User: The target is bleomycin resistance protein: MIHAAEDPALVPELLVTDTAKSIEFWCGLCGFRINYQRAHEGFAYISRGTAHVMLDQRGVGRDWITAPLERPFGRGINLQVTVPNLEPIIVSLREAGYPLFMAPETKWYRVSDVEEAGVQQFLVADPDGYLVRFQAPIDRRPFTGDVHAT

The starting minibinder is: SNYDLDNYDEYDFAIVLNAIARKYKKAPNAEEIAATIAFLDALFQSGDPEKFELAKELLRRLLRKLEQ

Predicted complex (target, then binder):
């Protein structure tokens, strides 16, 4: 079927060891939904808002693998997923006994000469080690960290 | 019970419904709960603001009932 023009131009495809376990994490715990799947191929296309991900079970279908895969998968990449609120995901993970990779933190980034934007974020690894960074905006504030005094 | 529902979107409510389904899958009325969850999820996903608010109210009632 045709993907609509509003679909993201970049959609990561993750090779996973068990697509059902991946779906439990991404959809069951993190609020992604299955747009479509081909269960006999171990394939699922999932999304949450504009964040789109493909899950492909290794060893069942096509395996475009650049080197032997060993856990954790996806080394050196984190997938940032912007959400309006971290709480429902954090509570969901906690109630399922699923550990975080990095506890929630607040970071302030300069976005202009006079302003900083604040975000909350945490990191969690999916069942194969693919690192997800859930990030939520909180506020903006005046930039007062001017280095003129140094 | 531990959720702050006021600022949740339809994806956040899907997480809540998934958690209820997991917690009560072996309850004597698990089929009734699953049917209620499916109904609420359809309301949250409808794109209709009135149905969204109705689903929130019904979910609050369900949570109060299940926590007693």
């Amino acid at each position: 079927m045709i993907h609509a023009a509003e679909d993201p131009a970049l959609v990561p495809e993750l090779l996973v060891t068990d697509t059902a376990k991946s779906i439990e994490f991404w959809c069951g715990l993190c609020g992604f939904r299955i747009n479509y799947q081909r269960a006999h191929e171990g394939f699922a296309y999932i999304s949450r808002g504009t964040a789109h991900v493909m899950l492909d079970q290794r060893g069942v279908g096509r395996d475009w693998i650049t080197a032997p895969l060993e856990r954790p998968f996806g080394r050196g990449i984190n997938l940032q997923v912007t959400v309006p609120n971290l709480e429902p995901i954090i509570v969901s993970l906690r109630e399922a006994g699923y550990p975080l990779f990095m506890a929630p933190e607040t970071k302030w980034y300069r976005v202009s000469d006079v302003e900083e934007a604040g975000v909350q974020q945490f990191l969690v690894a999916d069942p194969d080690g693919y690192l997800v960074r859930f990030q939520a905006p909180i506020d903006r504030r005046p930039f007062t960290g001017d280095v003129h005094a140094t | 019970s531990n959720y702050d529902l006021d600022n949740y979107d339809e994806y956040d409510f899907a997480i809540v419904l998934n958690a209820i389904a997991r917690k009560y899958k072996k309850a004597p009325n698990a089929e009734e709960i699953a049917a209620t969850i499916a109904f609420l999820d359809a309301l949250f996903q409808s794109g209709d603001p009135e149905k969204f608010e109705l689903a929130k109210e019904l979910l609050r009632r369900l949570l109060r009932k299940l926590e007693q």

Advisor: All structures and changes in binding described here are predicted, not measured.

User: Is the binder mutant Tyr8→Phe/Gln45→Asn predicted to bind better?

Advisor: No, predicted worse. Phe8 still rests on the target's Pro88 but lacks the hydroxyl that bonded to Glu87. Asn45 hydrogen-bonds to the target's Arg33 instead of packing against it, and binder Asp41 loses its salt bridge there. Either substitution could be responsible.

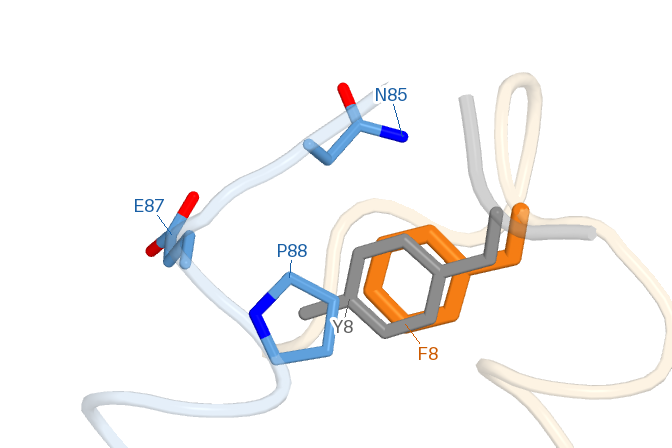
Tyr8→Phe near Glu87 and Pro88, with the old side chain gray, the new one orange and target residues blue. Throughout, dashed lines are the polar contacts of just the one model drawn; the discussion ignores those that don't recur across predictions.

User: Does Tyr8→Gln/Tyr11→Phe weaken or strengthen binding?

Advisor: It greatly weakens predicted binding, leaving no reliable pose. Gln8 gives up the ring on the target's Pro88. Tyr11 lay against the target's Arg33, Arg48 and Gly49, and phenylalanine has no hydroxyl for its hydrogen bond to the Gly49 backbone.

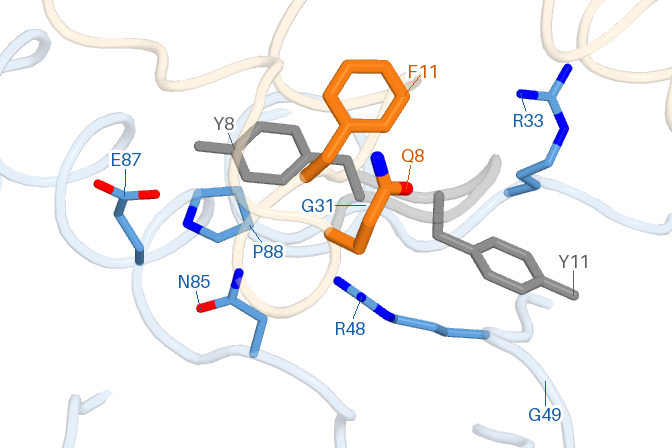
Tyr8→Gln/Tyr11→Phe overlaid on the parent's pose, near target Arg33, Arg48, Gly49 and Pro88.

User: Where does Arg22→Phe/Gln45→Arg fall: stronger, weaker or unchanged?

Advisor: Weaker, as modelled. Phe22 drops the hydrogen bond to the target's Gly28 backbone and finds no replacement. Arg45 puts positive charge beside the target's Arg33, whose salt bridge switches from binder Asp41 to Glu10.

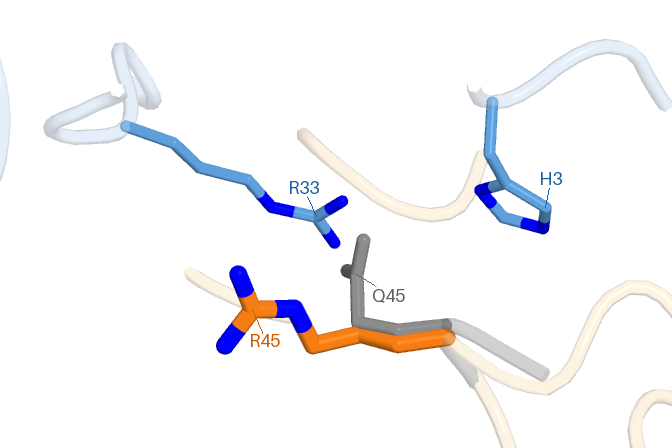
Gln45→Arg near target His3 and Arg33.

User: Is Asp4→Asn/Tyr8→Leu expected to be the better binder?

Advisor: No, it is predicted worse. Asn4 removes a like charge near the target's Glu87 and moves its backbone hydrogen bond to Asn85. Leu8 keeps Pro88 but cannot hydrogen-bond to Glu87. The binder's first helix seems to shift, gaining contact with the target's Val91 and Ser92 while losing its bonds to Gly28.

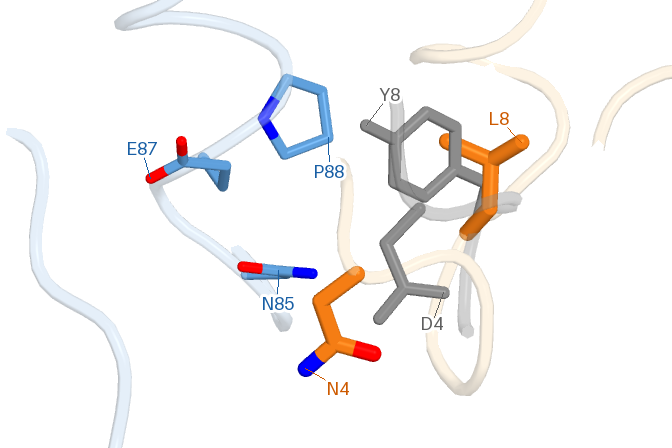
Asp4→Asn/Tyr8→Leu near target Asn85, Glu87 and Pro88.

User: What does Asn7→Gln/Tyr8→His do to binding?

Advisor: It sharply weakens predicted binding, and the pose becomes uncertain. Asn7 only grazed the target's Asn85. Histidine, shorter and more polar than tyrosine, may struggle to serve both Glu87 and Pro88 on the target, though its effect is not isolated.

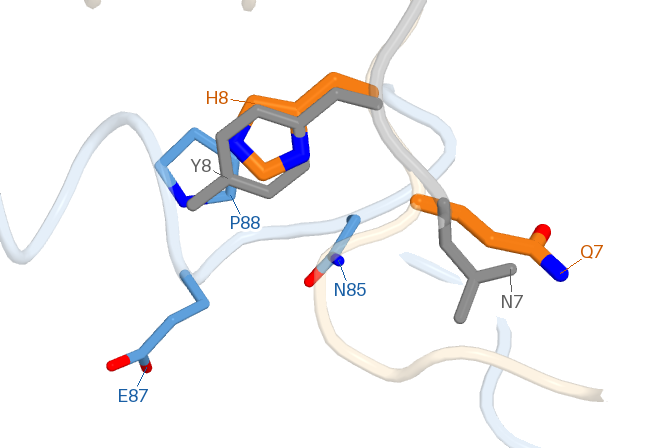
Asn7→Gln/Tyr8→His near target Asn85, Glu87 and Pro88.

User: Stronger, weaker or no change for Asp9→Trp/Asp12→Phe?

Advisor: Far weaker in the prediction, with no dependable placement. Both aspartates formed salt bridges with the target's Arg48, and Asp12 also touched Pro88. Bulky rings remove that charge pairing and may crowd the site.

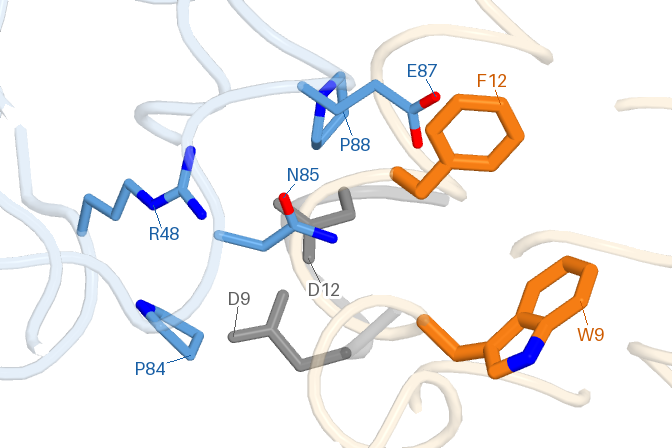
Asp9→Trp/Asp12→Phe overlaid on the parent's pose, near target Arg48 and Pro88.

User: Is Asp9→Asn/Ile15→Phe predicted to improve on the parent sequence?

Advisor: No, it is predicted much worse and has no convincing pose. Asn9 lacks the charge that paired with the target's Arg48. Ile15, on the first helix, nestled among the target's Leu29, Cys30, Gly31, Pro88 and Ile89, where phenylalanine may be too large.

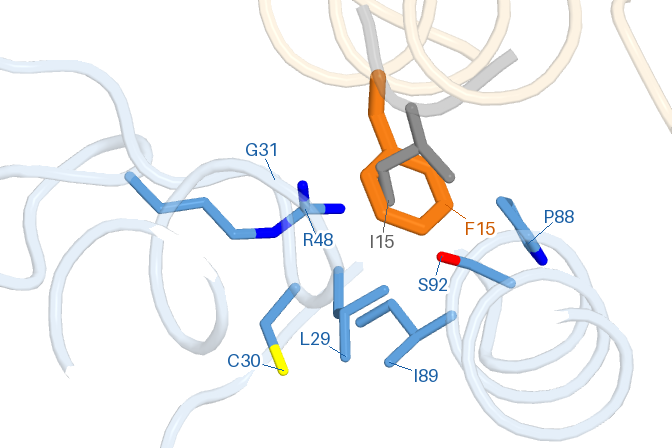
Ile15→Phe near target Leu29, Cys30, Gly31, Pro88 and Ile89.

User: Does Phe13→Val/Glu31→Pro weaken or strengthen binding?

Advisor: It strengthens predicted binding and becomes the parent sequence. Neither position, in the first and second helices respectively, steadily touches the target before or after, so the contacts do not readily explain the gain. Binder Asp4 no longer sits close to the target's like-charged Glu87, while Ile15 loses Leu29 and Asp9 loses its salt bridge to Arg48. That bridge appears dispensable.

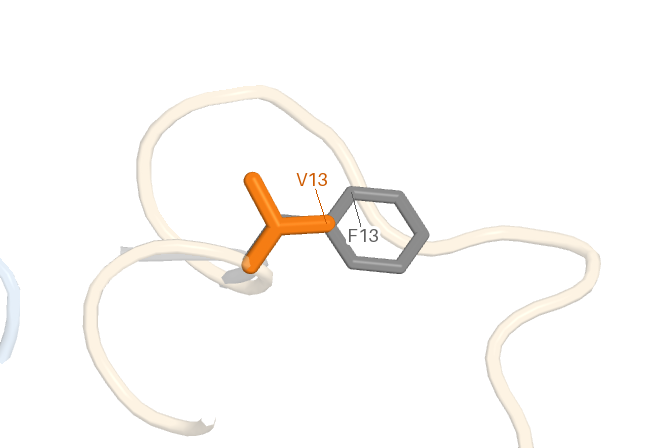
Phe13→Val, with no target residue close enough to draw.

User: How would you sort Tyr8→Met/Asp12→Phe: stronger, weaker or unchanged?

Advisor: Much weaker by prediction, without a trustworthy pose. Flexible methionine replaces the ring on the target's Pro88, and Phe12 cannot form Asp12's salt bridge to Arg48. Both mutants carrying Phe12 fare badly, though each has another substitution.

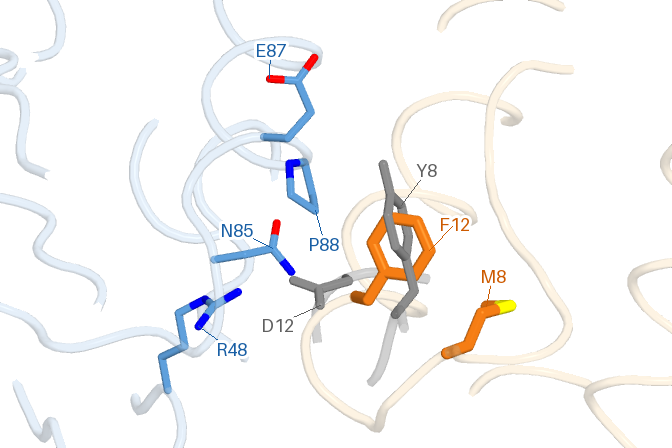
Tyr8→Met/Asp12→Phe near target Arg48, Glu87 and Pro88.

User: Is Asn2→Glu/Tyr3→Trp the better binder in the model?

Advisor: Yes, predicted better, and it is the new parent sequence. In the N-terminal loop, Asn2 only brushed the target's Glu87, whereas Glu2 forms a salt bridge with Arg94. Tyr3 touched the target's Val91 and hydrogen-bonded to Glu95; Trp3 gives up that bond but spreads across Pro88, Val91 and Ser92. Binder Tyr8 also gains packing against Glu87. The charge pair and the broader ring may both help.

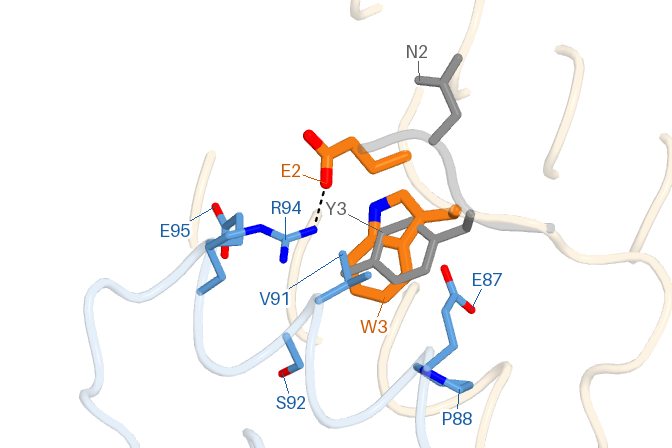
Asn2→Glu/Tyr3→Trp near target Pro88, Val91, Ser92 and Arg94.

User: Does Tyr11→Asp/Ile15→Val strengthen binding or weaken it?

Advisor: It weakens it, according to the prediction. Asp11 makes salt bridges with the target's Arg33 and Arg48 but loses the hydrogen bond to Gly49. The smaller Val15 keeps the target's Pro88 while losing Cys30, Gly31 and Ile89. The new charge pairs apparently cannot make up for the lost fit.

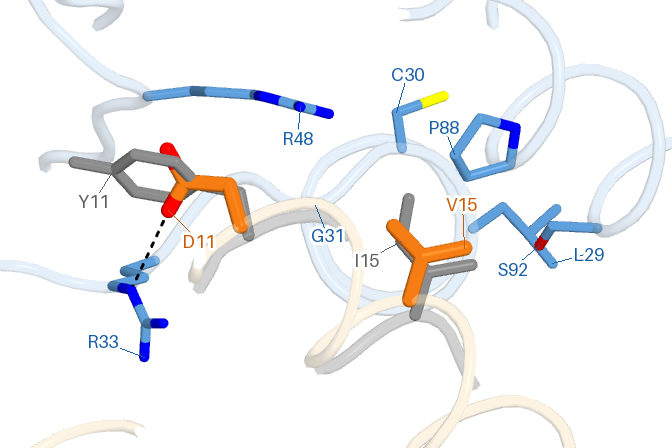
Tyr11→Asp/Ile15→Val near target Cys30, Arg33, Arg48 and Pro88.

User: Is Asp9→Gly/Asn18→His stronger, weaker or the same?

Advisor: Predicted weaker. Asp9 has only marginal target contact in this parent, and Gly9 has no steady contact. His18 still touches the target's Gly28 but loses Asn18's hydrogen bonds to the Cys27 and Gly28 backbone. Those bonds may explain the decline, although glycine could also loosen the loop.

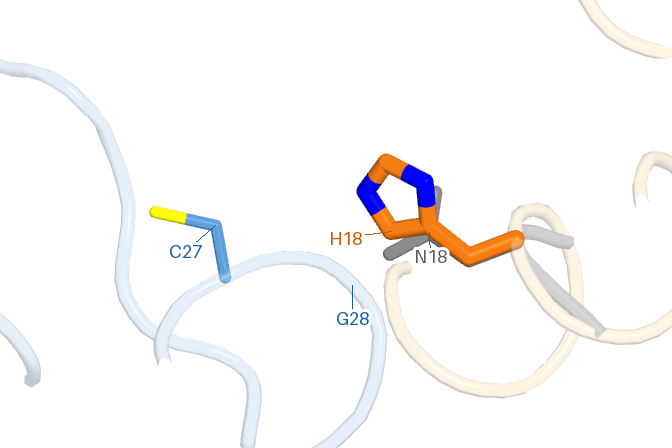
Asn18→His near target Cys27 and Gly28.

User: Is Trp3→Thr/Tyr11→Lys predicted to bind better?

Advisor: No, predicted far worse, with no well-defined pose. Threonine is probably too small to cover the target's Pro88, Val91 and Ser92. Lys11 replaces a well-packed ring with positive charge where the target presents Arg33 and Arg48.

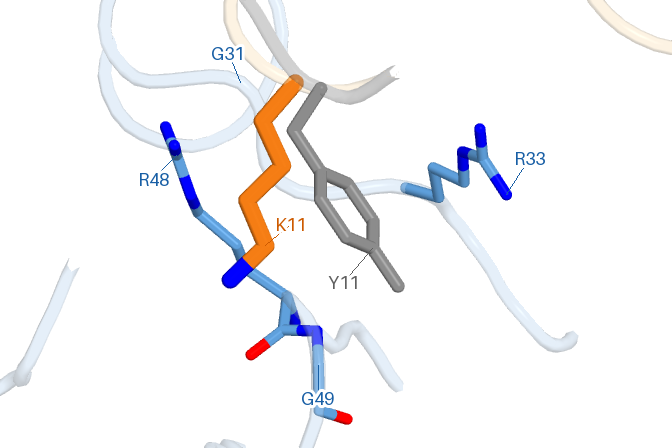
Tyr11→Lys overlaid on the parent's pose, near target Arg33, Arg48 and Gly49.

User: Does Glu2→Arg/Asp12→Lys weaken or strengthen binding?

Advisor: Modelled binding weakens greatly, and no credible pose emerges. Glu2 paired with the target's Arg94, and Asp12 with Arg48. Reversing both charges likely turns attraction into repulsion.

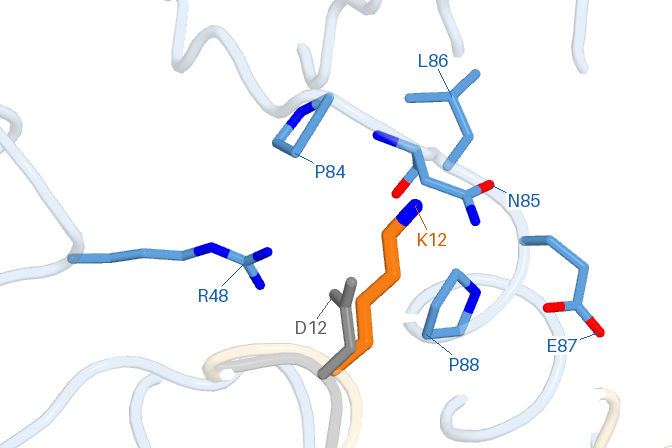
Asp12→Lys overlaid on the parent's pose, near target Arg48 and Pro88.

User: Which bin suits Trp3→Tyr/Ile15→Ala: stronger, weaker or no change?

Advisor: Predicted much weaker, with the placement unresolved. Tyr3 offers the target's Pro88 and Val91 a smaller ring, but earlier parents docked with it. That points toward Ala15, which likely leaves a gap beside the target's Cys30, Gly31 and Ile89.

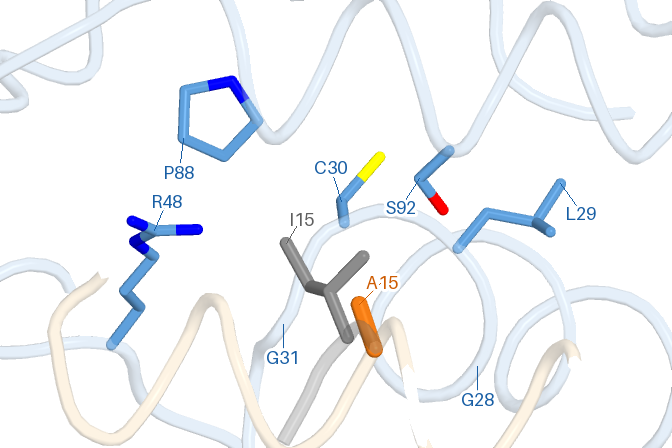
Ile15→Ala near target Cys30, Gly31 and Pro88.

User: Is Glu2→Asp/Ala19→Arg expected to bind better?

Advisor: No, predicted far worse. Asp2 keeps the charge but loses the salt bridge to the target's Arg94, perhaps because it is too short. Ala19 barely reached the target's Glu95; Arg19 packs against it and forms a salt bridge, while binder Tyr8 loses its packing on Glu87. These changes only partly explain so large a drop.

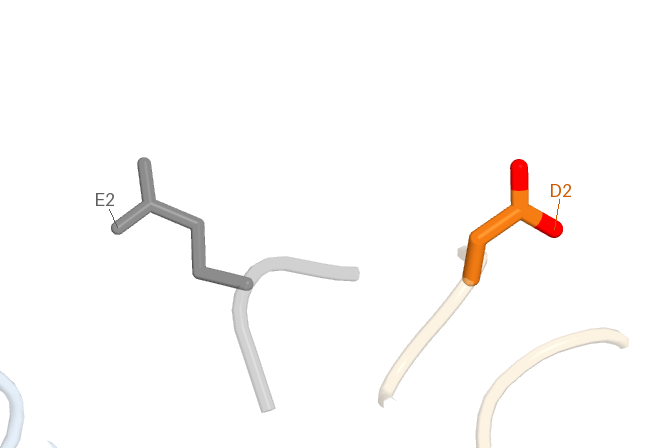
Glu2→Asp with the old binder overlaid on the new pose and no target residue close enough to draw.

User: Which design is best overall?

Advisor: The one carrying Asn2→Glu/Tyr3→Trp/Phe13→Val/Glu31→Pro, which has a confidently modelled interface and is predicted to bind far better than the start: SEWDLDNYDEYDVAIVLNAIARKYKKAPNAPEIAATIAFLDALFQSGDPEKFELAKELLRRLLRKLEQ

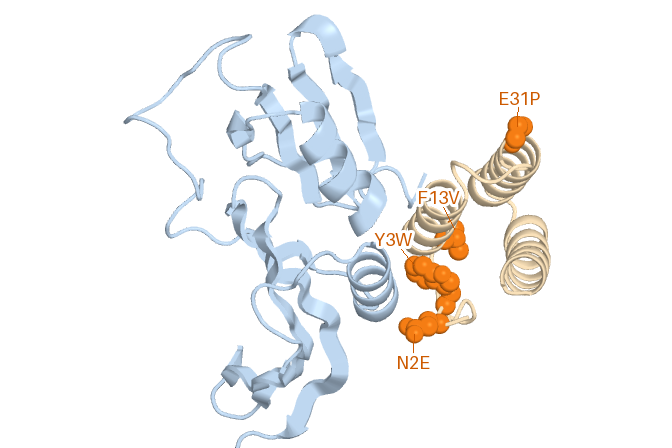
The whole final complex, with the target pale blue, the binder pale orange and side chains that differ from the start as orange spheres.

User: What does this target want from a binder?

Advisor: Since substitutions come in pairs, individual preferences are inferences. The predictions favor nonpolar packing around the target's Pro88: a broad ring at binder position 3, tyrosine at 8 that also hydrogen-bonds to Glu87, and isoleucine at 15 reaching Cys30, Gly31 and Ile89.

Around that patch, they favor binder Glu2 facing the target's Arg94, Asp12 facing Arg48, and Arg22, which pairs with Glu95 in the final model. Binder Tyr11 lies against the target's Arg33 and Arg48 and bonds to the Gly49 backbone, while binder Asn18 bonds to the Cys27 and Gly28 backbone. Val13 and Pro31 are favored together despite making no steady contact.

The predictions argue against positive charge facing the target's arginines, replacing binder Tyr8, Tyr11 or Asp12, shortening Glu2, and making position 15 larger or smaller.